# Tuning a nanobody against a SarA/SarZ/Rot-like regulator

The starting design was a 114-residue nanobody set against helices and an intervening loop of its target, a SarA/SarZ/Rot-like helix-turn-helix transcriptional regulator from Mammaliicoccus sciuri.

Target sequence: MKVEEFIEYELHRKIFLTPIKDNYQLTRDELLLLGIFQKFDYINEVYLTDFIYLANKYQLHYTKPLKSLASKNFFKKKRLIEDERTVILYDINYRKINDIFNHINSEIFN

Starting nanobody: QVQLVESGGGLVQAGGSLRLSCAASGSTFSDEPIGWYRQAPGKQRELVAAIFVSGNTNYADSVKGRFTLSRDNAKNTVYLQMNSLKPEDTAVYYCNVLFGDDYWGQGTQVTVSS

The two are predicted to dock like this:
Amino acid sequence: MKVEEFIEYELHRKIFLTPIKDNYQLTRDELLLLGIFQKFDYINEVYLTDFIYLANKYQLHYTKPLKSLASKNFFKKKRLIEDERTVILYDINYRKINDIFNHINSEIFN
Amino acid sequence: QVQLVESGGGLVQAGGSLRLSCAASGSTFSDEPIGWYRQAPGKQRELVAAIFVSGNTNYADSVKGRFTLSRDNAKNTVYLQMNSLKPEDTAVYYCNVLFGDDYWGQGTQVTVSS
């Protein structure tokens, strides 16, 4: 990708983000975090610290969008019985995530 | 880019054990979460286990309790200990960086006979 193509994408990214927000009620930050979930590929229990490690590696905002995604039933949180400081993301709705990404690819990105 | 080489596969009877190795070159190995994937004929490649820099491990439900992932940073190697193997575990096994490029090694064949 040439730098001019990157600049053109950045100047016009609303073409993609507006219909995603309108059709799925997902912000850019939420969509990016759903991409992180996909990398765990149907693993049902994910350590919050591992998820945050990946989010931080890519300099993603995660606190508010992760809370928002939980309220939208994309996943649940629990603390380990043996160590309450350890938080596990579980019941991750991979089918919902994958269905949304497939619809975005076919309906918005073509 | 980190080069990853899989080894340790073979033919084993159901209920048996194998230990797979994922050997890497370069210092970036210790900074990256490593995943073991498998692909059976005619099926999509699936993530079965992942290990993070912290030592945290994550497993697919189909292998949880039977497979154990460990890391030896001094040897730049990740190990997948596979116990209580089932015919359904028969596949080519690959290791890769979780967020890496689409570079896949030759993999290592695991065949579990009944």

All structures were predicted, and effects on binding were computed from them rather than measured. Numbering runs sequentially along each chain, not by an antibody scheme.

CDR1 lay against target Tyr53 and Lys57, while CDR2 surrounded target Asp50 and reached Phe40. In CDR3, Phe99 rested on target Lys39 and Leu54. Framework residues Leu47, Asp61 and Lys64 met the target between Phe40 and Glu45. Each candidate was built from and compared with the template, the best design so far.

## 1. N58R

N58R was predicted to destabilize the complex. Binder Asn58 had touched target Ile43 and hydrogen-bonded to Asp50. The candidate could not be placed reliably, perhaps because arginine was too long for this site.

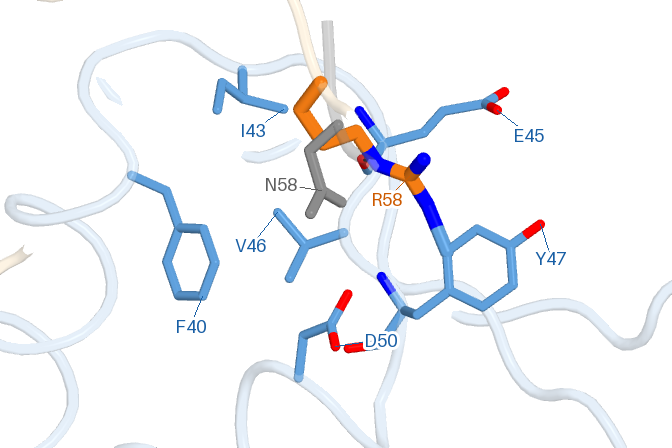
N58R, with the old side chain gray, the new one orange, and target residues, including Ile43 and Asp50, blue. Here and below, any dashes link polar atoms that lie close in one sampled model; some don't hold up in repeat predictions, and the text doesn't count them.

## 2. E32M

Per the model, E32M probably lowered affinity. Binder Glu32 had formed a salt bridge with target Lys57, which uncharged methionine could not reproduce, and no dependable binding arrangement emerged.

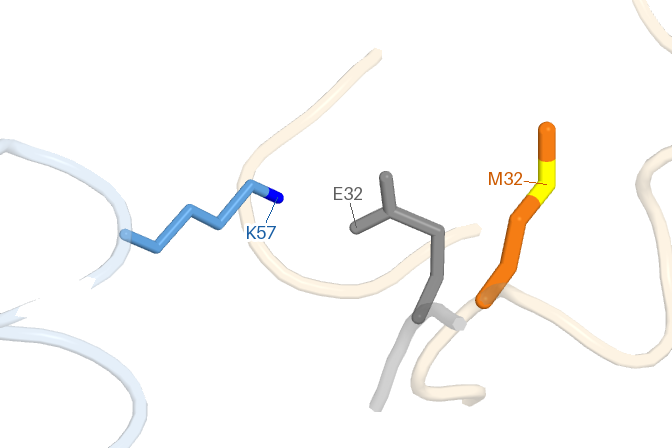
E32M beside target Lys57.

## 3. P33V

For P33V, predicted binding was sharply up, and the candidate became the template. In CDR1, Pro33 had rested on target Tyr53, whereas valine only grazed Leu54. Binder Leu98 gained target Phe40, binder Phe52 left Tyr53 and Leu54, and binder Asn58 moved its hydrogen bond from Asp50 to the Glu45 backbone. Removing the rigid proline may have let the whole interface settle differently.

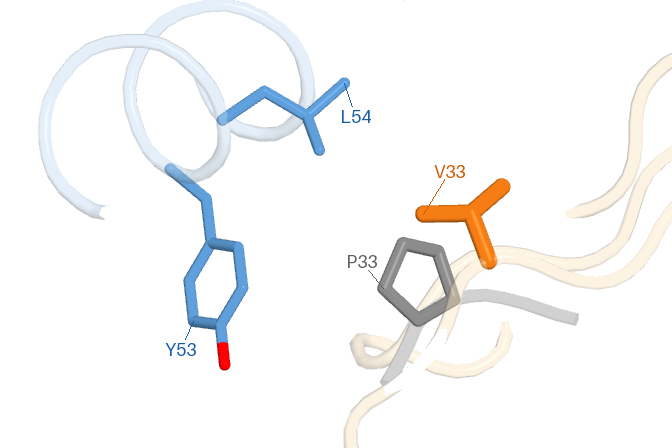
P33V with target Tyr53 and Leu54.

## 4. S54K

The computed verdict on S54K was strongly destabilizing. The template's Ser54 hydrogen-bonded to target Asp50. Lysine offered a complementary charge, yet its placement was uncertain, suggesting that size mattered more than charge here.

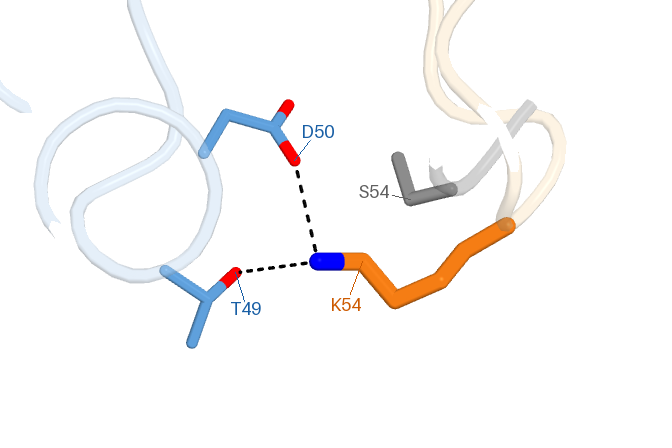
S54K near target Thr49 and Asp50.

## 5. F99Y

Following F99Y, the nanobody was expected to bind more weakly. Binder Phe99 had contacted target Ile36, Lys39, Leu54 and Tyr58. Tyrosine exchanged Ile36 for Lys57 and added a backbone hydrogen bond with Tyr58. Packing grew elsewhere, but binder Ser54 lost its bond to Asp50. The hydroxyl may have suited the nonpolar patch poorly.

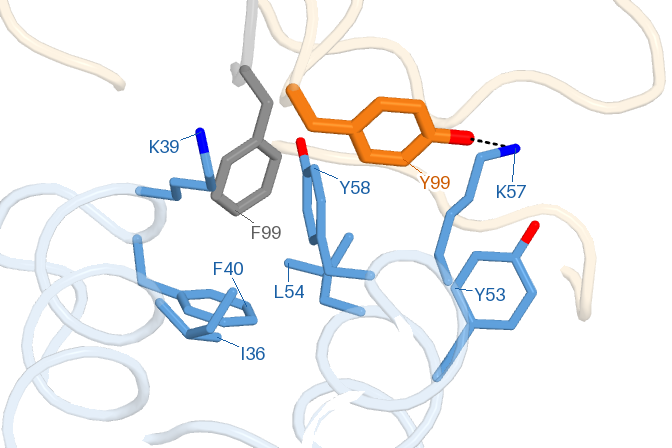
F99Y among target residues including Ile36, Lys39, Leu54 and Tyr58.

## 6. D31E

D31E probably made no difference to modelled binding. Binder residue 31 hydrogen-bonded to target Lys57 through its backbone both before and after, which would explain why side-chain length mattered little.

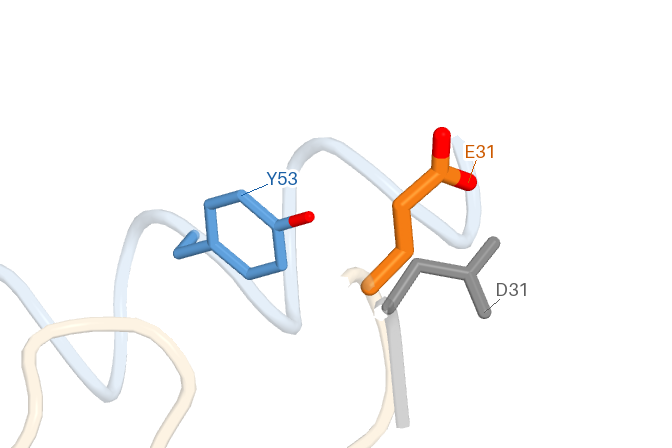
D31E near target Tyr53.

## 7. S54H and N56V

Together, S54H and N56V were predicted to destabilize the complex greatly. Both original binder residues had hydrogen-bonded to target Asp50, and Asn56 also lay against target Tyr47. No reliable complex emerged. Disruption around Asp50 was a plausible cause, though the two effects could not be separated.

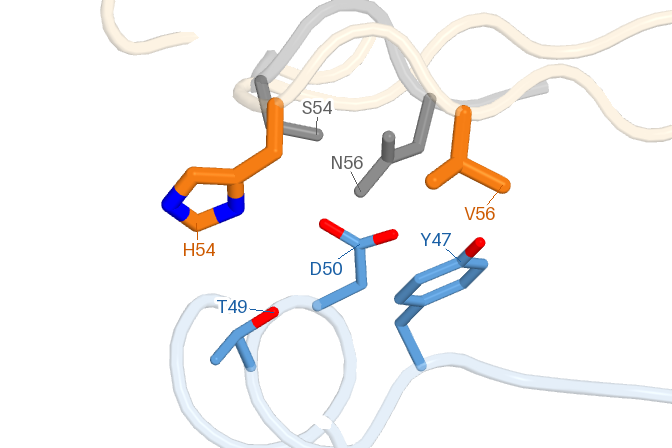
S54H and N56V with target Tyr47, Thr49 and Asp50.

## 8. F52I

According to the model, F52I probably lowered affinity substantially. Binder Phe52 had spanned target Phe40 and Asp50, but isoleucine reached only Asp50. Nearby hydrogen bonds rearranged, and binder Ser54 lost its own. The aromatic ring apparently supplied both reach and support for CDR2.

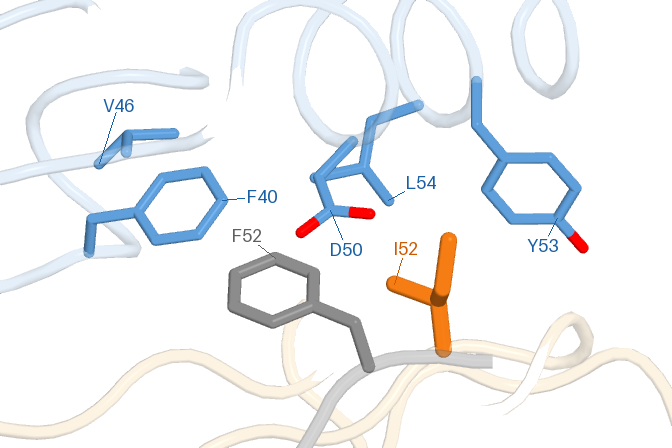
F52I amid target residues including Phe40, Val46 and Asp50.

## 9. N56Y

The call for N56Y was that computed binding fell steeply. Binder Asn56 had fitted against target Tyr47 while hydrogen-bonding to Asp50. The candidate found no convincing position, possibly because a bulky ring could not mimic the compact amide.

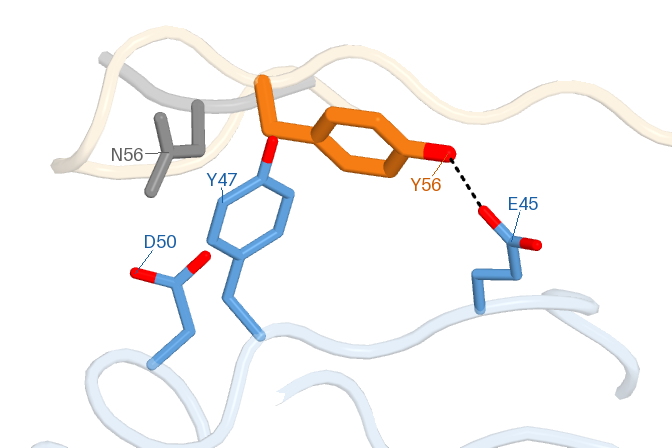
N56Y near target Glu45, Tyr47 and Asp50.

## 10. E32D

E32D was judged neutral for predicted binding, and the template stood. The binder's shorter aspartate preserved the salt bridge to target Lys57. Taken with the methionine result, this suggested that charge mattered more than length.

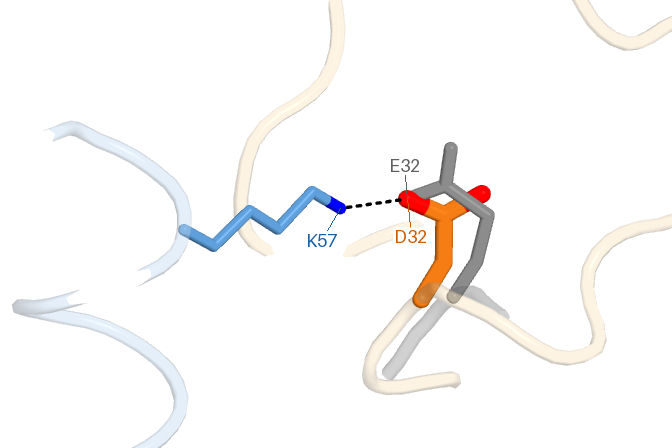
E32D beside target Lys57.

## 11. L98I

Following L98I, the nanobody was expected to bind about as strongly as before. Binder Leu98 had touched target Phe40, and isoleucine touched Lys39 instead. This seemingly even trade was not retained.

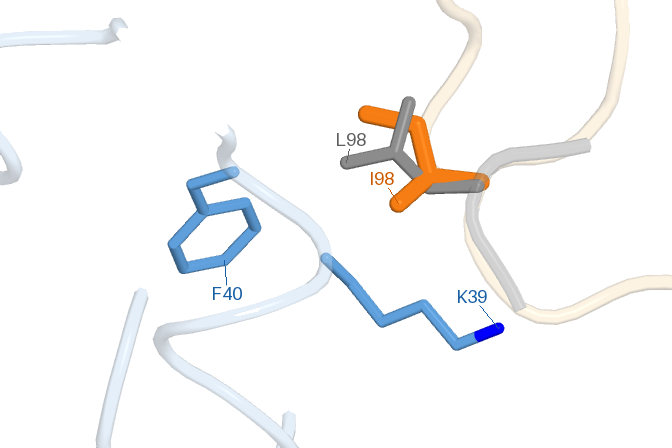
L98I with target Lys39 and Phe40.

## 12. S54N and N56I

S54N with N56I probably impaired modelled binding severely. The pair replaced two binder hydrogen-bond partners of target Asp50, one with a side chain unable to donate such a bond. The resulting structure was too uncertain to interpret, and neither mutation could be blamed alone.

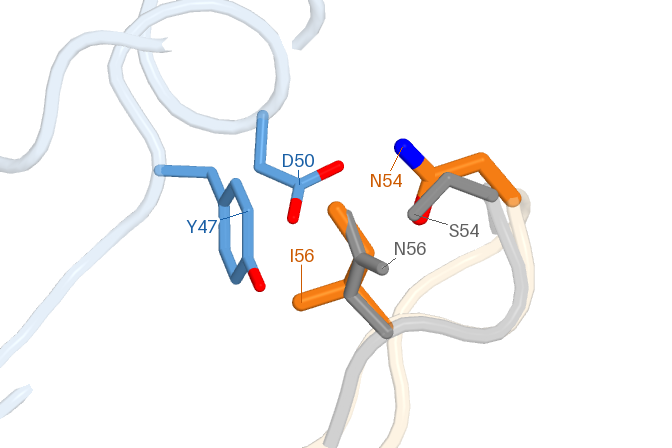
S54N and N56I laid onto the earlier design's pose, beside target Tyr47 and Asp50.

## 13. A50M and D101G

A50M and D101G were predicted to stabilize the complex, and both entered the template. Binder Ala50 had only brushed target Ile43, whereas methionine packed against both Phe40 and Ile43. Binder residue 101 made no lasting contact in either form.

Elsewhere in the binder, Asp31 gained a salt bridge to target Lys57, Leu98 moved from Phe40 to Leu54, Leu47 lost Phe40, and Asp61 lost its bond to Asn44. Better hydrophobic filling was a reasonable explanation, but a contribution from glycine could not be excluded.

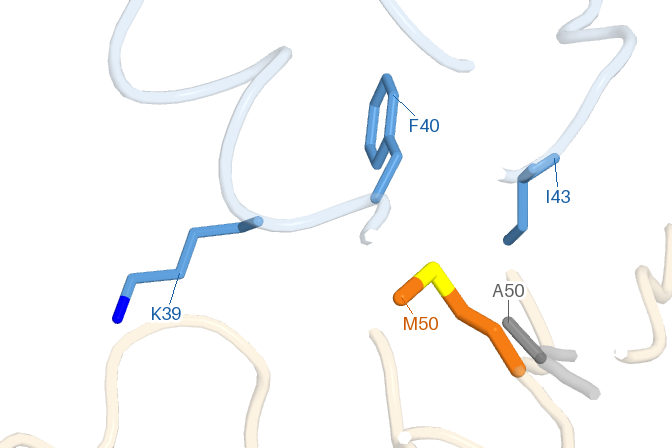
A50M with target Lys39, Phe40 and Ile43.

## 14. N58A

Per the model, N58A probably boosted affinity, and it was carried forward. Binder Asn58 by now only packed against target Ile43, as did alanine. Binder Leu47 and Asp61 recovered their contacts with target Phe40 and Asn44, although binder Met50 left Ile43. A smaller residue may have eased crowding, consistent with the arginine result.

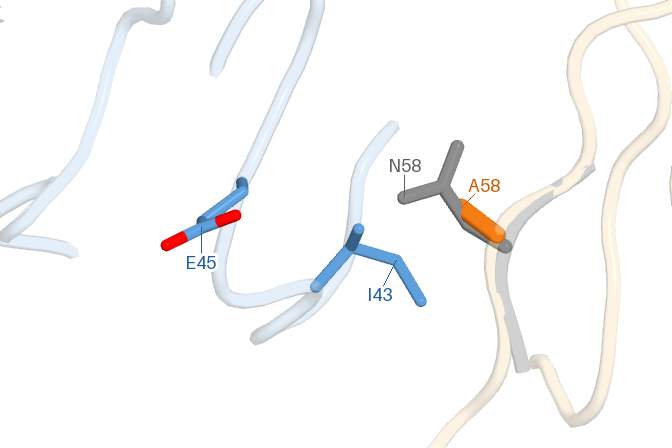
N58A near target Ile43 and Glu45.

## 15. M50W

For M50W, predicted binding was far down. Binder Met50 had contacted target Phe40, but tryptophan met Ile43 instead. Binder Leu47 lost Phe40 and its backbone hydrogen bond with Asp41, and binder Phe52 lost Val46. The large, rigid indole may have wedged the surfaces apart.

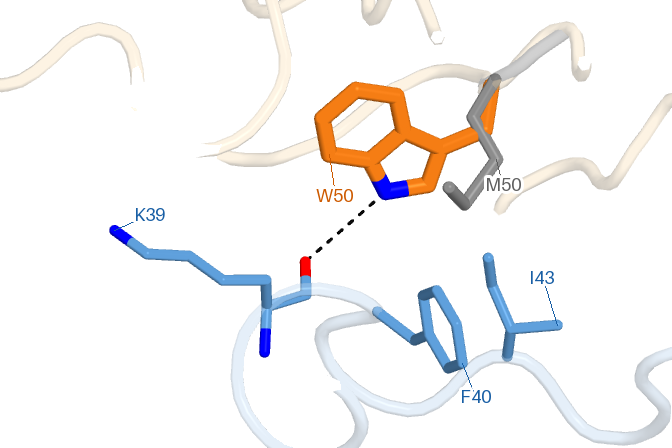
M50W with target Lys39, Phe40 and Ile43.

## 16. I34V and V53P

The computed verdict on I34V with V53P was neutral, so neither was kept. Binder residue 34 had no persistent target contact, and proline rested on target Tyr53 as Val53 had. Binder Phe52 lost target Phe40 and Val46, but gains elsewhere, including binder Met50 reaching Ile43, may have compensated.

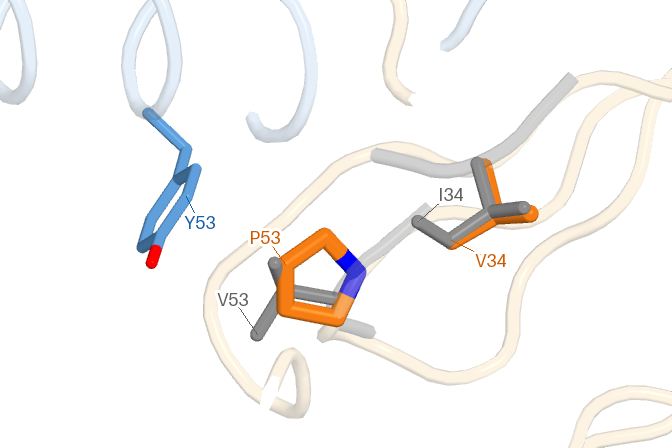
I34V and V53P, shown with target Tyr53.

## 17. S54N

Following S54N alone, the nanobody was expected to bind more weakly. Asparagine kept serine's hydrogen bond to target Asp50, so that contact did not explain the decline. Packing shifted much as in the preceding neutral candidate. A preference for serine's small size remained a tentative inference.

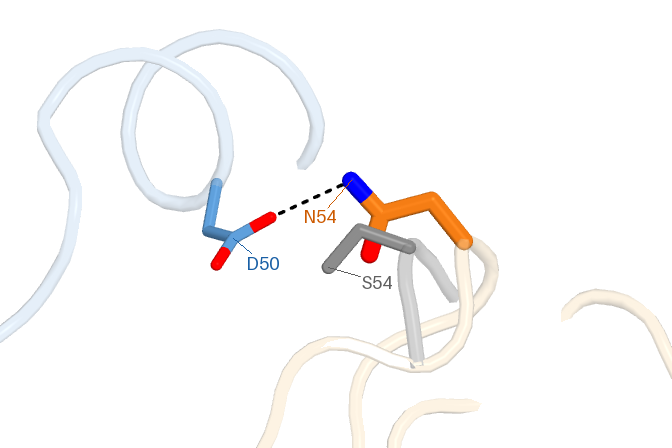
S54N beside target Asp50.

## 18. Y59E

Y59E probably made no difference to predicted binding and was not adopted. At binder position 59, both side chains merely skimmed target Ile43, apparently too lightly for their chemistry to matter.

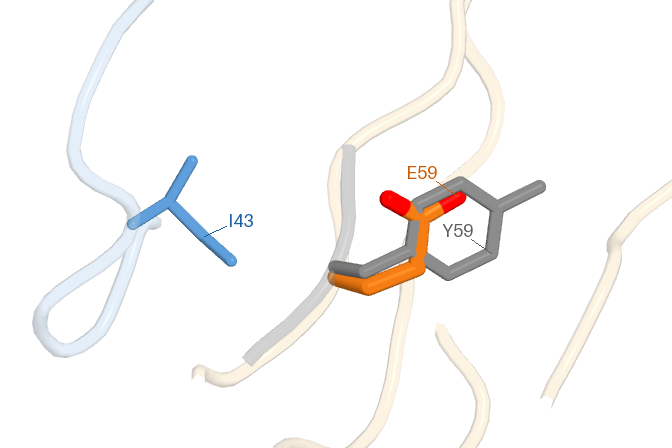
Y59E near target Ile43.

## 19. I34V and T57A

I34V with T57A left the complex's predicted stability essentially unchanged, and the template stood. Neither binder position engaged the target consistently, before or after. Binder Leu98 gained target Phe40 without evident benefit.

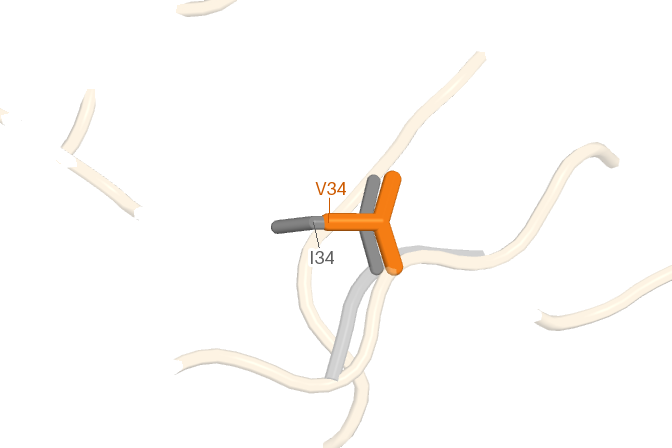
I34V, with no target residue close enough to be drawn.

## The final design

Candidate 14 was the best overall. It carried P33V, A50M, N58A and D101G, had a confidently modelled interface, and was predicted to bind far better than the starting design.

Final nanobody: QVQLVESGGGLVQAGGSLRLSCAASGSTFSDEVIGWYRQAPGKQRELVAMIFVSGNTAYADSVKGRFTLSRDNAKNTVYLQMNSLKPEDTAVYYCNVLFGGDYWGQGTQVTVSS

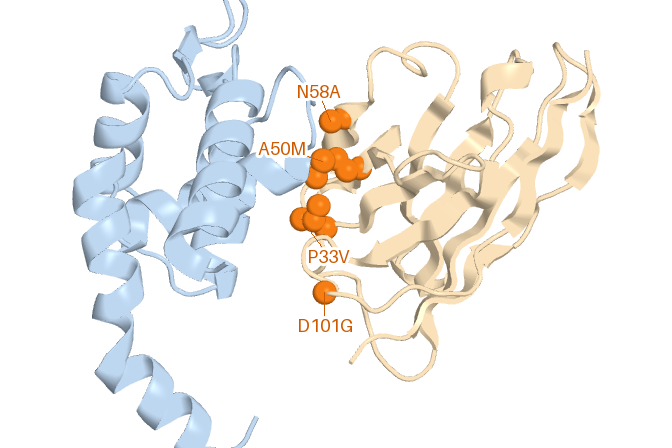
The final complex, with the target pale blue, the binder pale orange, and side chains differing from the start as orange spheres.

## What the predictions favored

Around target Asp50, the predictions favored compact hydrogen-bond donors, binder Ser54 and Asn56. Target Lys57 was best served by an acidic residue at binder position 32, either glutamate or aspartate, with valine preferred to proline at position 33.

The hydrophobic surface around target Phe40 and Ile43 favored closely matched sizes on the binder: aromatic Phe52, small Ala58 and flexible Met50 (introduced alongside Gly101), next to the unvaried Leu47. Binder Phe99 suited the patch at target Ile36 and Tyr58. Binder positions 31, 34, 53, 57, 59 and 98 tolerated the mutations tried.

The changes to avoid, by these predictions, were larger side chains at binder positions 54, 56 and 58, tryptophan at 50, a hydroxyl on the ring at 99, and loss of the ring at 52 or the charge at 32.